Mutations in a nanobody designed against RelE

The target was the bacterial addiction module toxin RelE: MHMKRLFWIGSSREDLKEFPDEVRNEMGHGLYLAQMGERHNHAKTLSGLGSAKIIEIRENDRSGTYRVVYSVEMEEFIFVLHAFQKKSKSGISTPKQDVNLIKRRLKEAESLYKELTRENNNEKKDQI

Starting nanobody, numbered sequentially: QVQLQESGGGLVQAGGSLRLSCAASGRTLSSLTMGWFRQAPGKEREFVTAISSSRGTPNYADSVKGRFTISRDNAKNTAYLQMNSLKPEDTAVYYCAGFQFGQGDPGLFKSYWGQGTQVTVSS

Predicted starting complex, target first:
Amino acid sequence: MHMKRLFWIGSSREDLKEFPDEVRNEMGHGLYLAQMGERHNHAKTLSGLGSAKIIEIRENDRSGTYRVVYSVEMEEFIFVLHAFQKKSKSGISTPKQDVNLIKRRLKEAESLYKELTRENNNEKKDQI
Amino acid sequence: QVQLQESGGGLVQAGGSLRLSCAASGRTLSSLTMGWFRQAPGKEREFVTAISSSRGTPNYADSVKGRFTISRDNAKNTAYLQMNSLKPEDTAVYYCAGFQFGQGDPGLFKSYWGQGTQVTVSS
Repeated sequence: MHMKRLFWIGSSREDLKEFPDEVRNEMGHGLYLAQMGERHNHAKTLSGLGSAKIIEIRENDRSGTYRVVYSVEMEEFIFVLHAFQKKSKSGISTPKQDVNLIKRRLKEAESLYKELTRENNNEKKDQI
Repeated sequence: QVQLQESGGGLVQAGGSLRLSCAASGRTLSSLTMGWFRQAPGKEREFVTAISSSRGTPNYADSVKGRFTISRDNAKNTAYLQMNSLKPEDTAVYYCAGFQFGQGDPGLFKSYWGQGTQVTVSS
């Protein structure tokens, strides 16, 4: 079984730890599925963030709605970008503050991805 | 500590159906994500399906969507895999698994595995 490598961007890991237990377990299940190349049944692609590979898992709880946003890069990597609670009654849209944070962390993830793939490319050149 | 035991495997003709059971002892299934994995001869173990503990959310590999259905009965402490429209490609040892995700981090999980049950689909 080939599992994608998972990286936590910014405070995303610590923020997820603060979720209620049932929500936290469901998100762990969803991220594990993502590593296996699968998608959680409550996962959806986020549009409007400049990338078609941004995925959000949404879980409801008595205390509010919780979301984890991650990106999938080249079938190899999972970058967990943001974990947050939406306490607002503003519907299903992602708040602008959270959208901006996701965009900033996506750039951080892309930089990390380039570093990981640049090292591999250099190794291939040396082997030739 | 959880002990998992699969049952219901066997020989079936293509197009047929089987229902696998996974009975748990030592602890209730209610806190575990339950899954099924399979390993065909000469291949690596692969994901088939899982159902989450708290929400009952099912997920399926593309190769089995629409043909297989996972379910759980927490009162009987048992998970099930209903396999319909079986194909020779489904021939494998099927493993039941249980997962506990610590802190929501998939790198901090515990897994429990059954011994496996053989499913053979003849053409």

All structures and statements about binding come from computed predictions, not measurements.

1. The first round applied p.Ala50Asn + p.Asn59Pro + p.Asp105Tyr. The nanobody's Ala50 (CDR2) grazed target His29, Asn59 (CDR2) met target Leu33 and hydrogen-bonded to the Arg39 backbone, and Asp105 (CDR3) formed a salt bridge with target Arg13. Predicted affinity fell sharply, leaving the starting design as the incumbent. No reliable complex emerged; losing two polar links may have contributed.

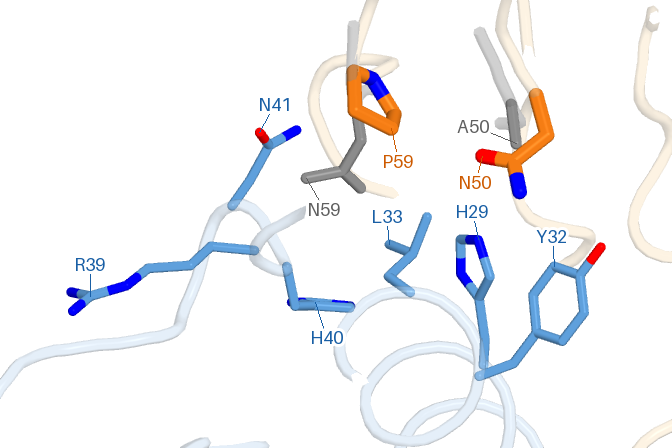
Mutations p.Asn59Pro + p.Ala50Asn near target His29, Leu33 and Arg39, with old side chains gray, new ones orange and target residues blue. Dashes in these pictures mark polar contacts in a single prediction; only those that persist from model to model count as bonds in the text.

2. Next came p.Ser54Lys + p.Thr57Ile + p.Gln103Arg. In CDR2, Ser54 and Thr57 hydrogen-bonded to target Glu26 and touched its Glu22 and Asn41, respectively; Gln103 in CDR3 brushed target Arg24. Predicted affinity rose, and this variant became the incumbent. Lys54 stayed against Glu22, Arg103 found no stable partner, and Ile57 packed against target Glu26, His40 and His42. That nonpolar packing perhaps outweighed the lost hydrogen bonds, although no mutation was isolated.

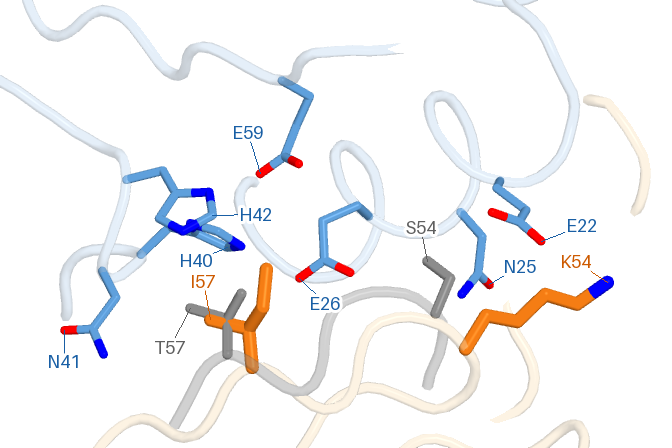
Mutations p.Thr57Ile + p.Ser54Lys with target Glu22, Glu26, His40 and His42.

3. The combination p.Ser52Leu + p.Ile57His + p.Asn59Ser altered those Ile57 contacts, Asn59's hold on target Leu33, Arg39 and His40, and Ser52, which hydrogen-bonded to target Glu26 beside His29. A large fall in predicted affinity followed. The binding mode became uncertain, and any of the three CDR2 changes could have been responsible.

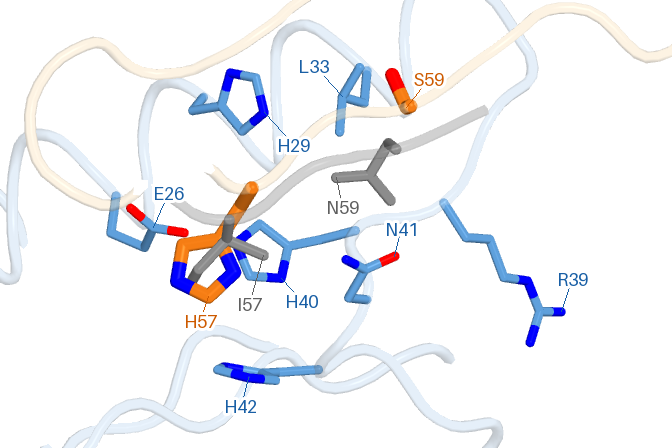
Mutations p.Ile57His + p.Asn59Ser with target Glu26, Leu33, Arg39 and His40.

4. Mutation p.Pro58Ala replaced a CDR2 residue whose backbone hydrogen-bonded to target Asn41. Predicted affinity fell. The bond survived and the nanobody's Asn59 added another to Asn41, so contacts did not explain the loss. Proline's ring may have held the loop in shape.

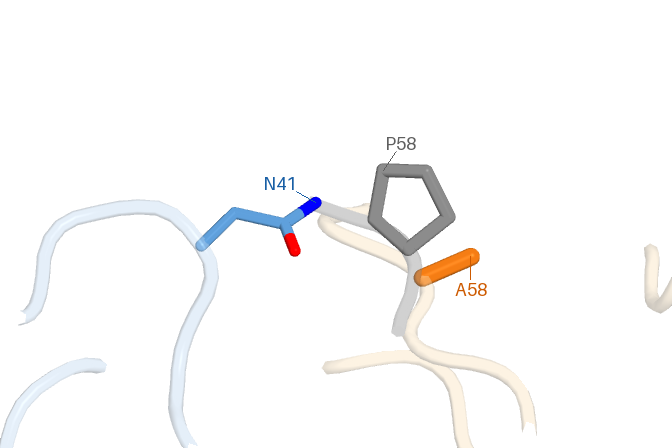
Mutation p.Pro58Ala beside target Asn41.

5. A single mutation, p.Ser52Ile, removed the hydroxyl bonded to target Glu26, next to His29. Predicted affinity fell steeply. The complex could not be modelled with confidence, suggesting that this spot on the target helix needed a small polar group.

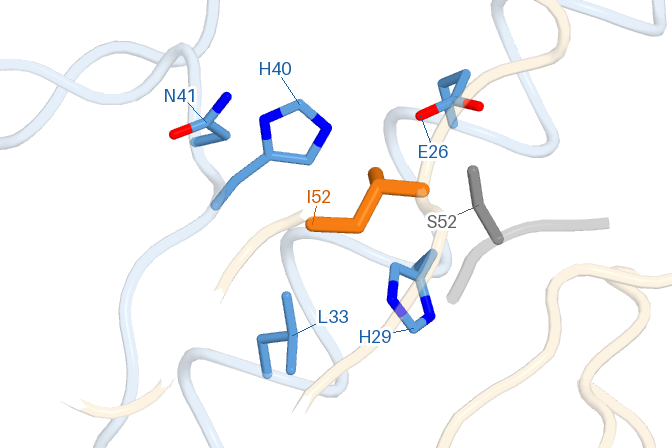
Mutation p.Ser52Ile with target Glu26 and His29.

6. This round combined p.Arg55Glu + p.Phe99Leu + p.Asp105Met. Arg55 (CDR2) lay against target Glu26, formed salt bridges with target Glu59 and Asp61, and hydrogen-bonded to the Asn60 backbone. Phe99 (CDR3) rested on target Tyr32, and Asp105 paired with target Arg13. The fall in predicted affinity was large, with no dependable pose. Repulsion of Glu55 by its acidic neighbours was one possible cause.

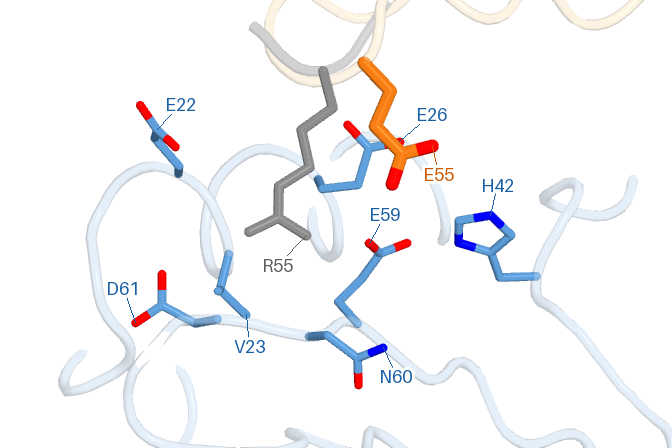
Mutation p.Arg55Glu with target Glu26, Glu59, Asn60 and Asp61.

7. Mutation p.Ser53Thr added a methyl group to a CDR2 serine that hydrogen-bonded to target Asn25. Predicted affinity fell. Thr53 only grazed Asn25, perhaps because branching turned its hydroxyl away.

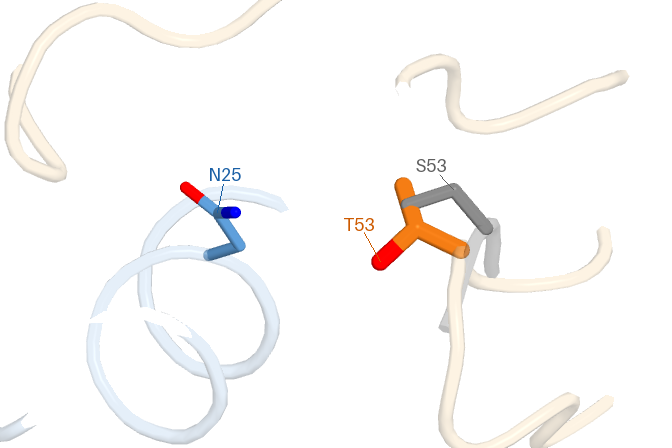
Mutation p.Ser53Thr beside target Asn25.

8. In p.Ser52Ile + p.Arg55His + p.Pro106Gly, the first two mutations affected contacts around target Glu26, and the third a CDR3 proline nestled against target Trp8, Leu16 and Arg24. Predicted affinity dropped heavily, and the pose was unresolved. Ile52 had done as much alone, so the other two could not be judged.

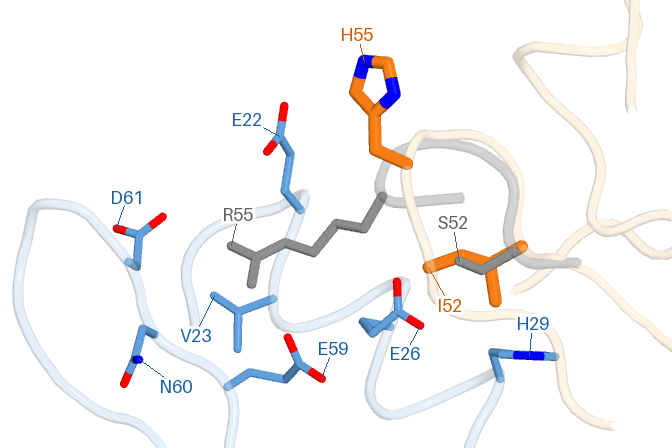
Mutations p.Arg55His + p.Ser52Ile, overlaid on the incumbent's pose, with target Glu26, His29, Glu59 and Asp61.

9. The set p.Thr33Tyr + p.Ser52Arg + p.Asp105Pro replaced Thr33 (CDR1), which touched target His29, and the residues bonded to target Glu26 and Arg13. Predicted affinity fell far below the incumbent's. No convincing complex formed in the model. Arginine complemented Glu26 in charge, but two bulky side chains may have crowded His29.

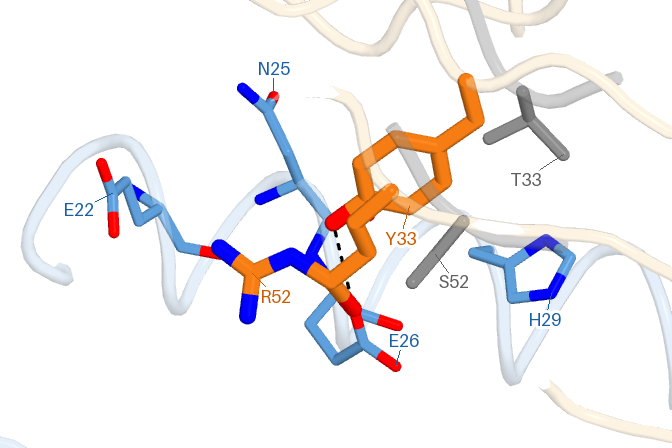
Mutations p.Thr33Tyr + p.Ser52Arg with target Glu26 and His29.

10. Mutation p.Ser52Glu exchanged the hydroxyl partner of target Glu26 for a carboxylate. The result was a steep fall in predicted affinity, without a trustworthy pose. Like charges probably repelled, but every replacement for Ser52 had been larger, making size the likelier common cause.

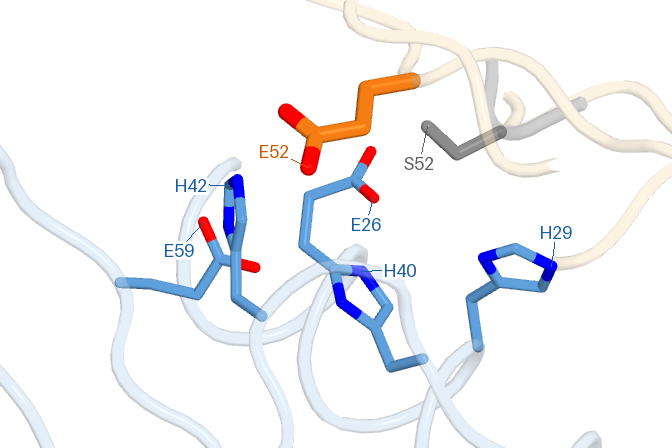
Mutation p.Ser52Glu with target Glu26, His29 and Glu59.

11. In CDR3, p.Phe109Tyr added a hydroxyl to a ring lying against target Met3 and Tyr32. Predicted affinity held level, and the incumbent was retained. Tyr109 kept only Tyr32, while Arg55 gained a salt bridge with target Glu22. Either aromatic ring apparently served.

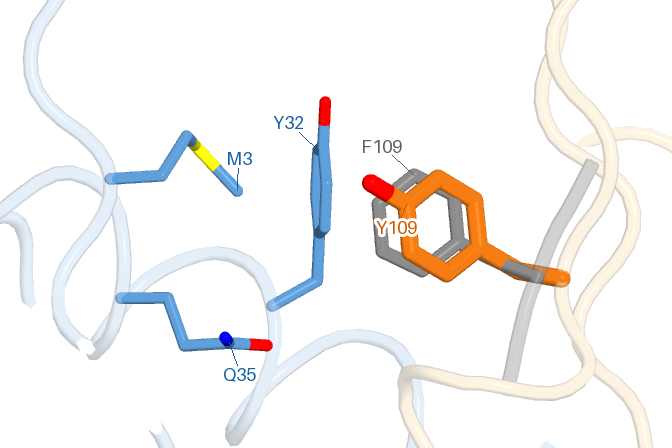
Mutation p.Phe109Tyr with target Met3 and Tyr32.

12. Mutations p.Ser52Leu + p.Asp105Tyr + p.Pro106Asp replaced the partners of target Glu26 and Arg13 and the proline beside target Trp8 and Leu16. Predicted affinity fell sharply, and the model settled on no clear arrangement. Enlarging position 52 may have sufficed, though a charge against Trp8 and Leu16 could also have been costly.

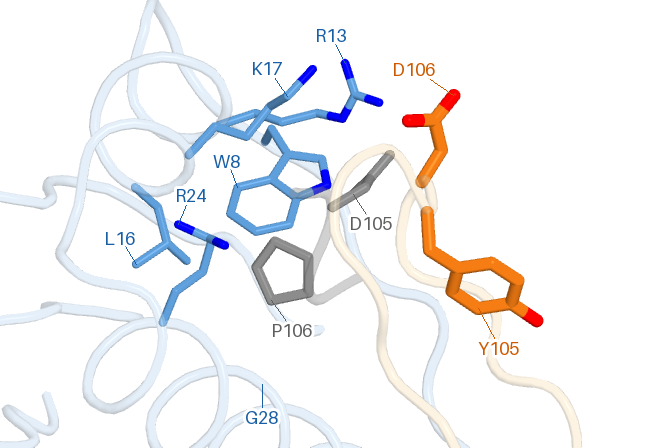
Mutations p.Pro106Asp + p.Asp105Tyr, overlaid on the incumbent's pose, with target Trp8, Arg13 and Leu16.

13. CDR3 received p.Phe101Pro + p.Asp105Gly + p.Gly107Ala. Phe101 covered target Gly28, His29 and Tyr32, Asp105 paired with target Arg13, and Gly107 skimmed target Trp8. Predicted affinity fell. Pro101 and Gly105 made only glancing contacts, and Pro106 left Trp8. Gains, including Ala107 against target Trp8 and Leu31, apparently did not offset the missing ring and salt bridge.

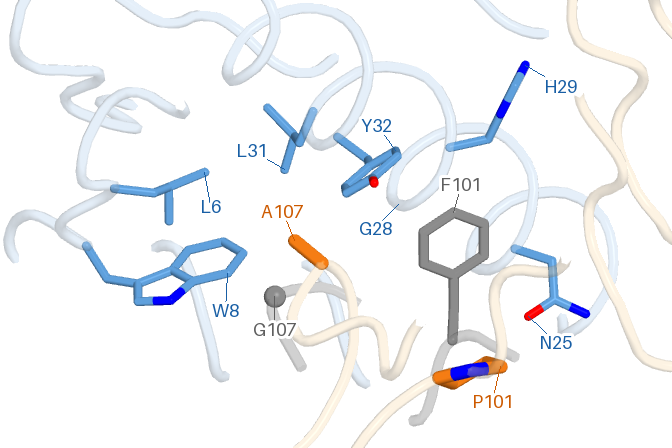
Mutations p.Phe101Pro + p.Gly107Ala with target Trp8, His29, Leu31 and Tyr32.

14. Mutation p.Gly104Asp put a side chain where CDR3 had only brushed target Lys17 and Arg24. Predicted affinity rose, giving a new incumbent. Asp104 lay against Lys17, Asp105 gained packing and a hydrogen bond with target Trp8, and Arg55 paired with target Glu22. The added negative charge probably suited the basic patch around Lys17.

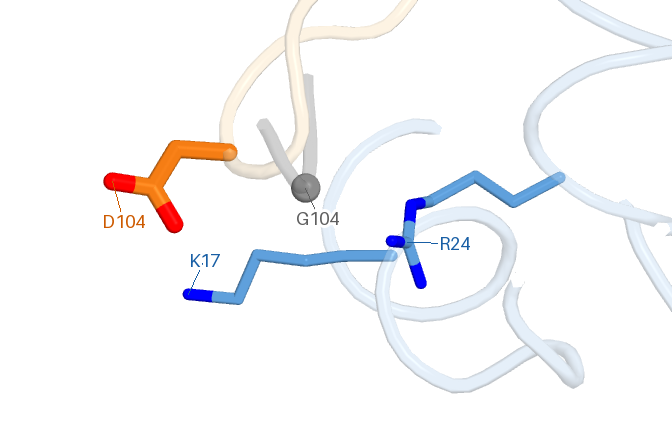
Mutation p.Gly104Asp with target Lys17 and Arg24.

15. The round applied p.Lys54Ser + p.Arg55Phe + p.Phe109Tyr. Lys54 touched target Glu22, Arg55 formed salt bridges with target Glu22, Glu59 and Asp61, and Phe109 met target Met3 and Tyr32. Predicted affinity rose, and all three were carried forward. The restored Ser54 hydrogen-bonded to target Asn25 and the Glu22 backbone. Phe55 packed against target Glu22, Val23, Glu26 and Glu59, its backbone bonding to Glu26, and Tyr109 kept Tyr32. Since Tyr109 alone had been neutral, the CDR2 pair probably supplied the gain, with close packing replacing charge pairing.

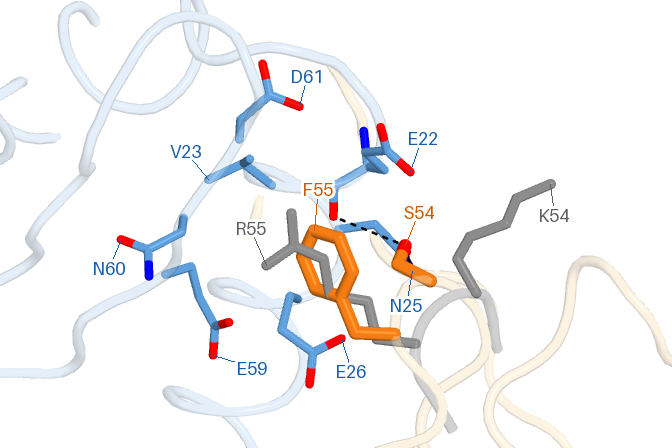
Mutations p.Arg55Phe + p.Lys54Ser with target Glu22, Val23, Asn25, Glu26 and Glu59.

16. Mutations p.Ser54His + p.Asn59Trp + p.Phe101Asn changed the serine bonded to target Glu22 and Asn25, the asparagine at target Leu33, Arg39 and His40, and the ring over target Gly28, His29 and Tyr32. Predicted affinity fell substantially. Trp59 extended to target Asn41, and Asn101 hydrogen-bonded to target Asn25 and His29, but His54 lost both of serine's bonds. Asp104 also lost the salt bridge it had by then formed with target Lys17. New polar contacts seemingly could not replace these bonds and the nonpolar cover.

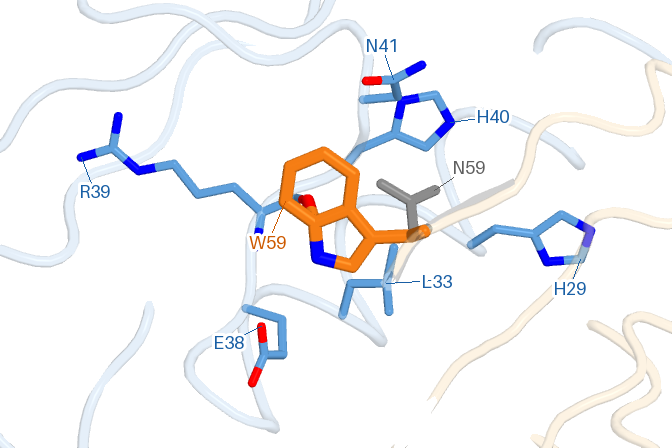
Mutation p.Asn59Trp with target Leu33, Arg39, His40 and Asn41.

17. The combination p.Thr33Tyr + p.Asn59Tyr + p.Arg103Trp replaced residues touching target His29, the Arg39 loop and the like-charged Arg24, respectively. There was a large fall in predicted affinity. No credible pose remained, possibly because three added aromatic side chains crowded the interface.

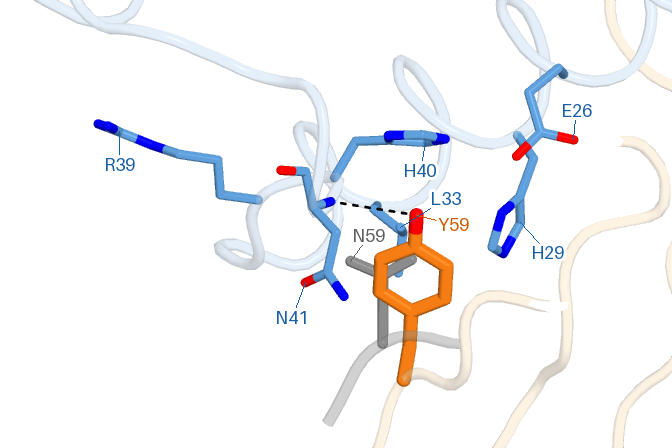
Mutation p.Asn59Tyr with target His29, Leu33, Arg39 and His40.

18. In p.Thr33Asn + p.Ser53Arg + p.Phe101Ile, the outgoing residues touched target His29, Asn25 and the Gly28, His29 and Tyr32 patch, respectively. Predicted affinity was essentially unchanged, so the incumbent stood. Asn33 kept His29, Arg53 traded its predecessor's hydrogen bond for a salt bridge with target Glu22, and Ile101 kept Gly28 and His29 but not Tyr32. Gains and losses may have cancelled.

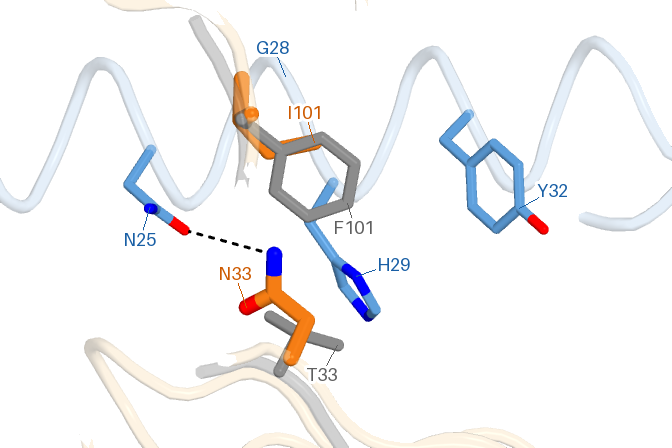
Mutations p.Phe101Ile + p.Thr33Asn with target Gly28, His29 and Tyr32.

The best design came from round 15, with predicted affinity far above the start and a confidently modelled interface. Its net changes were p.Arg55Phe + p.Thr57Ile + p.Gln103Arg + p.Gly104Asp + p.Phe109Tyr.

Final sequence: QVQLQESGGGLVQAGGSLRLSCAASGRTLSSLTMGWFRQAPGKEREFVTAISSSFGIPNYADSVKGRFTISRDNAKNTAYLQMNSLKPEDTAVYYCAGFQFGRDDPGLYKSYWGQGTQVTVSS

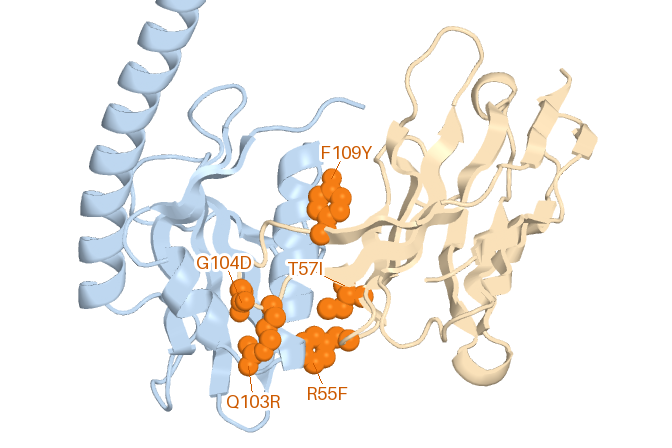
The final complex, with the target pale blue, the nanobody pale orange and side chains differing from the start as orange spheres.

Against the target helix bearing Glu22, Asn25, Glu26 and His29, the predictions favored small hydroxyl side chains at nanobody positions 52 to 54, above all Ser52, alongside hydrophobic Phe55 and Ile57. Pro58 and Asn59 held the target's Arg39 to Asn41 loop. In CDR3, they favored acidic residues at 104 and 105 facing target Lys17 and Arg13, Pro106 against target Trp8, and large, mainly nonpolar side chains at 99, 101 and 109 around target Tyr32. Framework Phe37, Glu44 and Phe47, never varied, added contacts around target Met1 and Met36.

The predictions argued most clearly against enlarging Ser52, and also against threonine at 53 and alanine at 58. Tyrosine at 33, glutamate at 55, proline or asparagine at 101, and replacements of Asn59, Asp105 or Pro106 were disfavored too, but only in combinations, so their individual costs remained uncertain.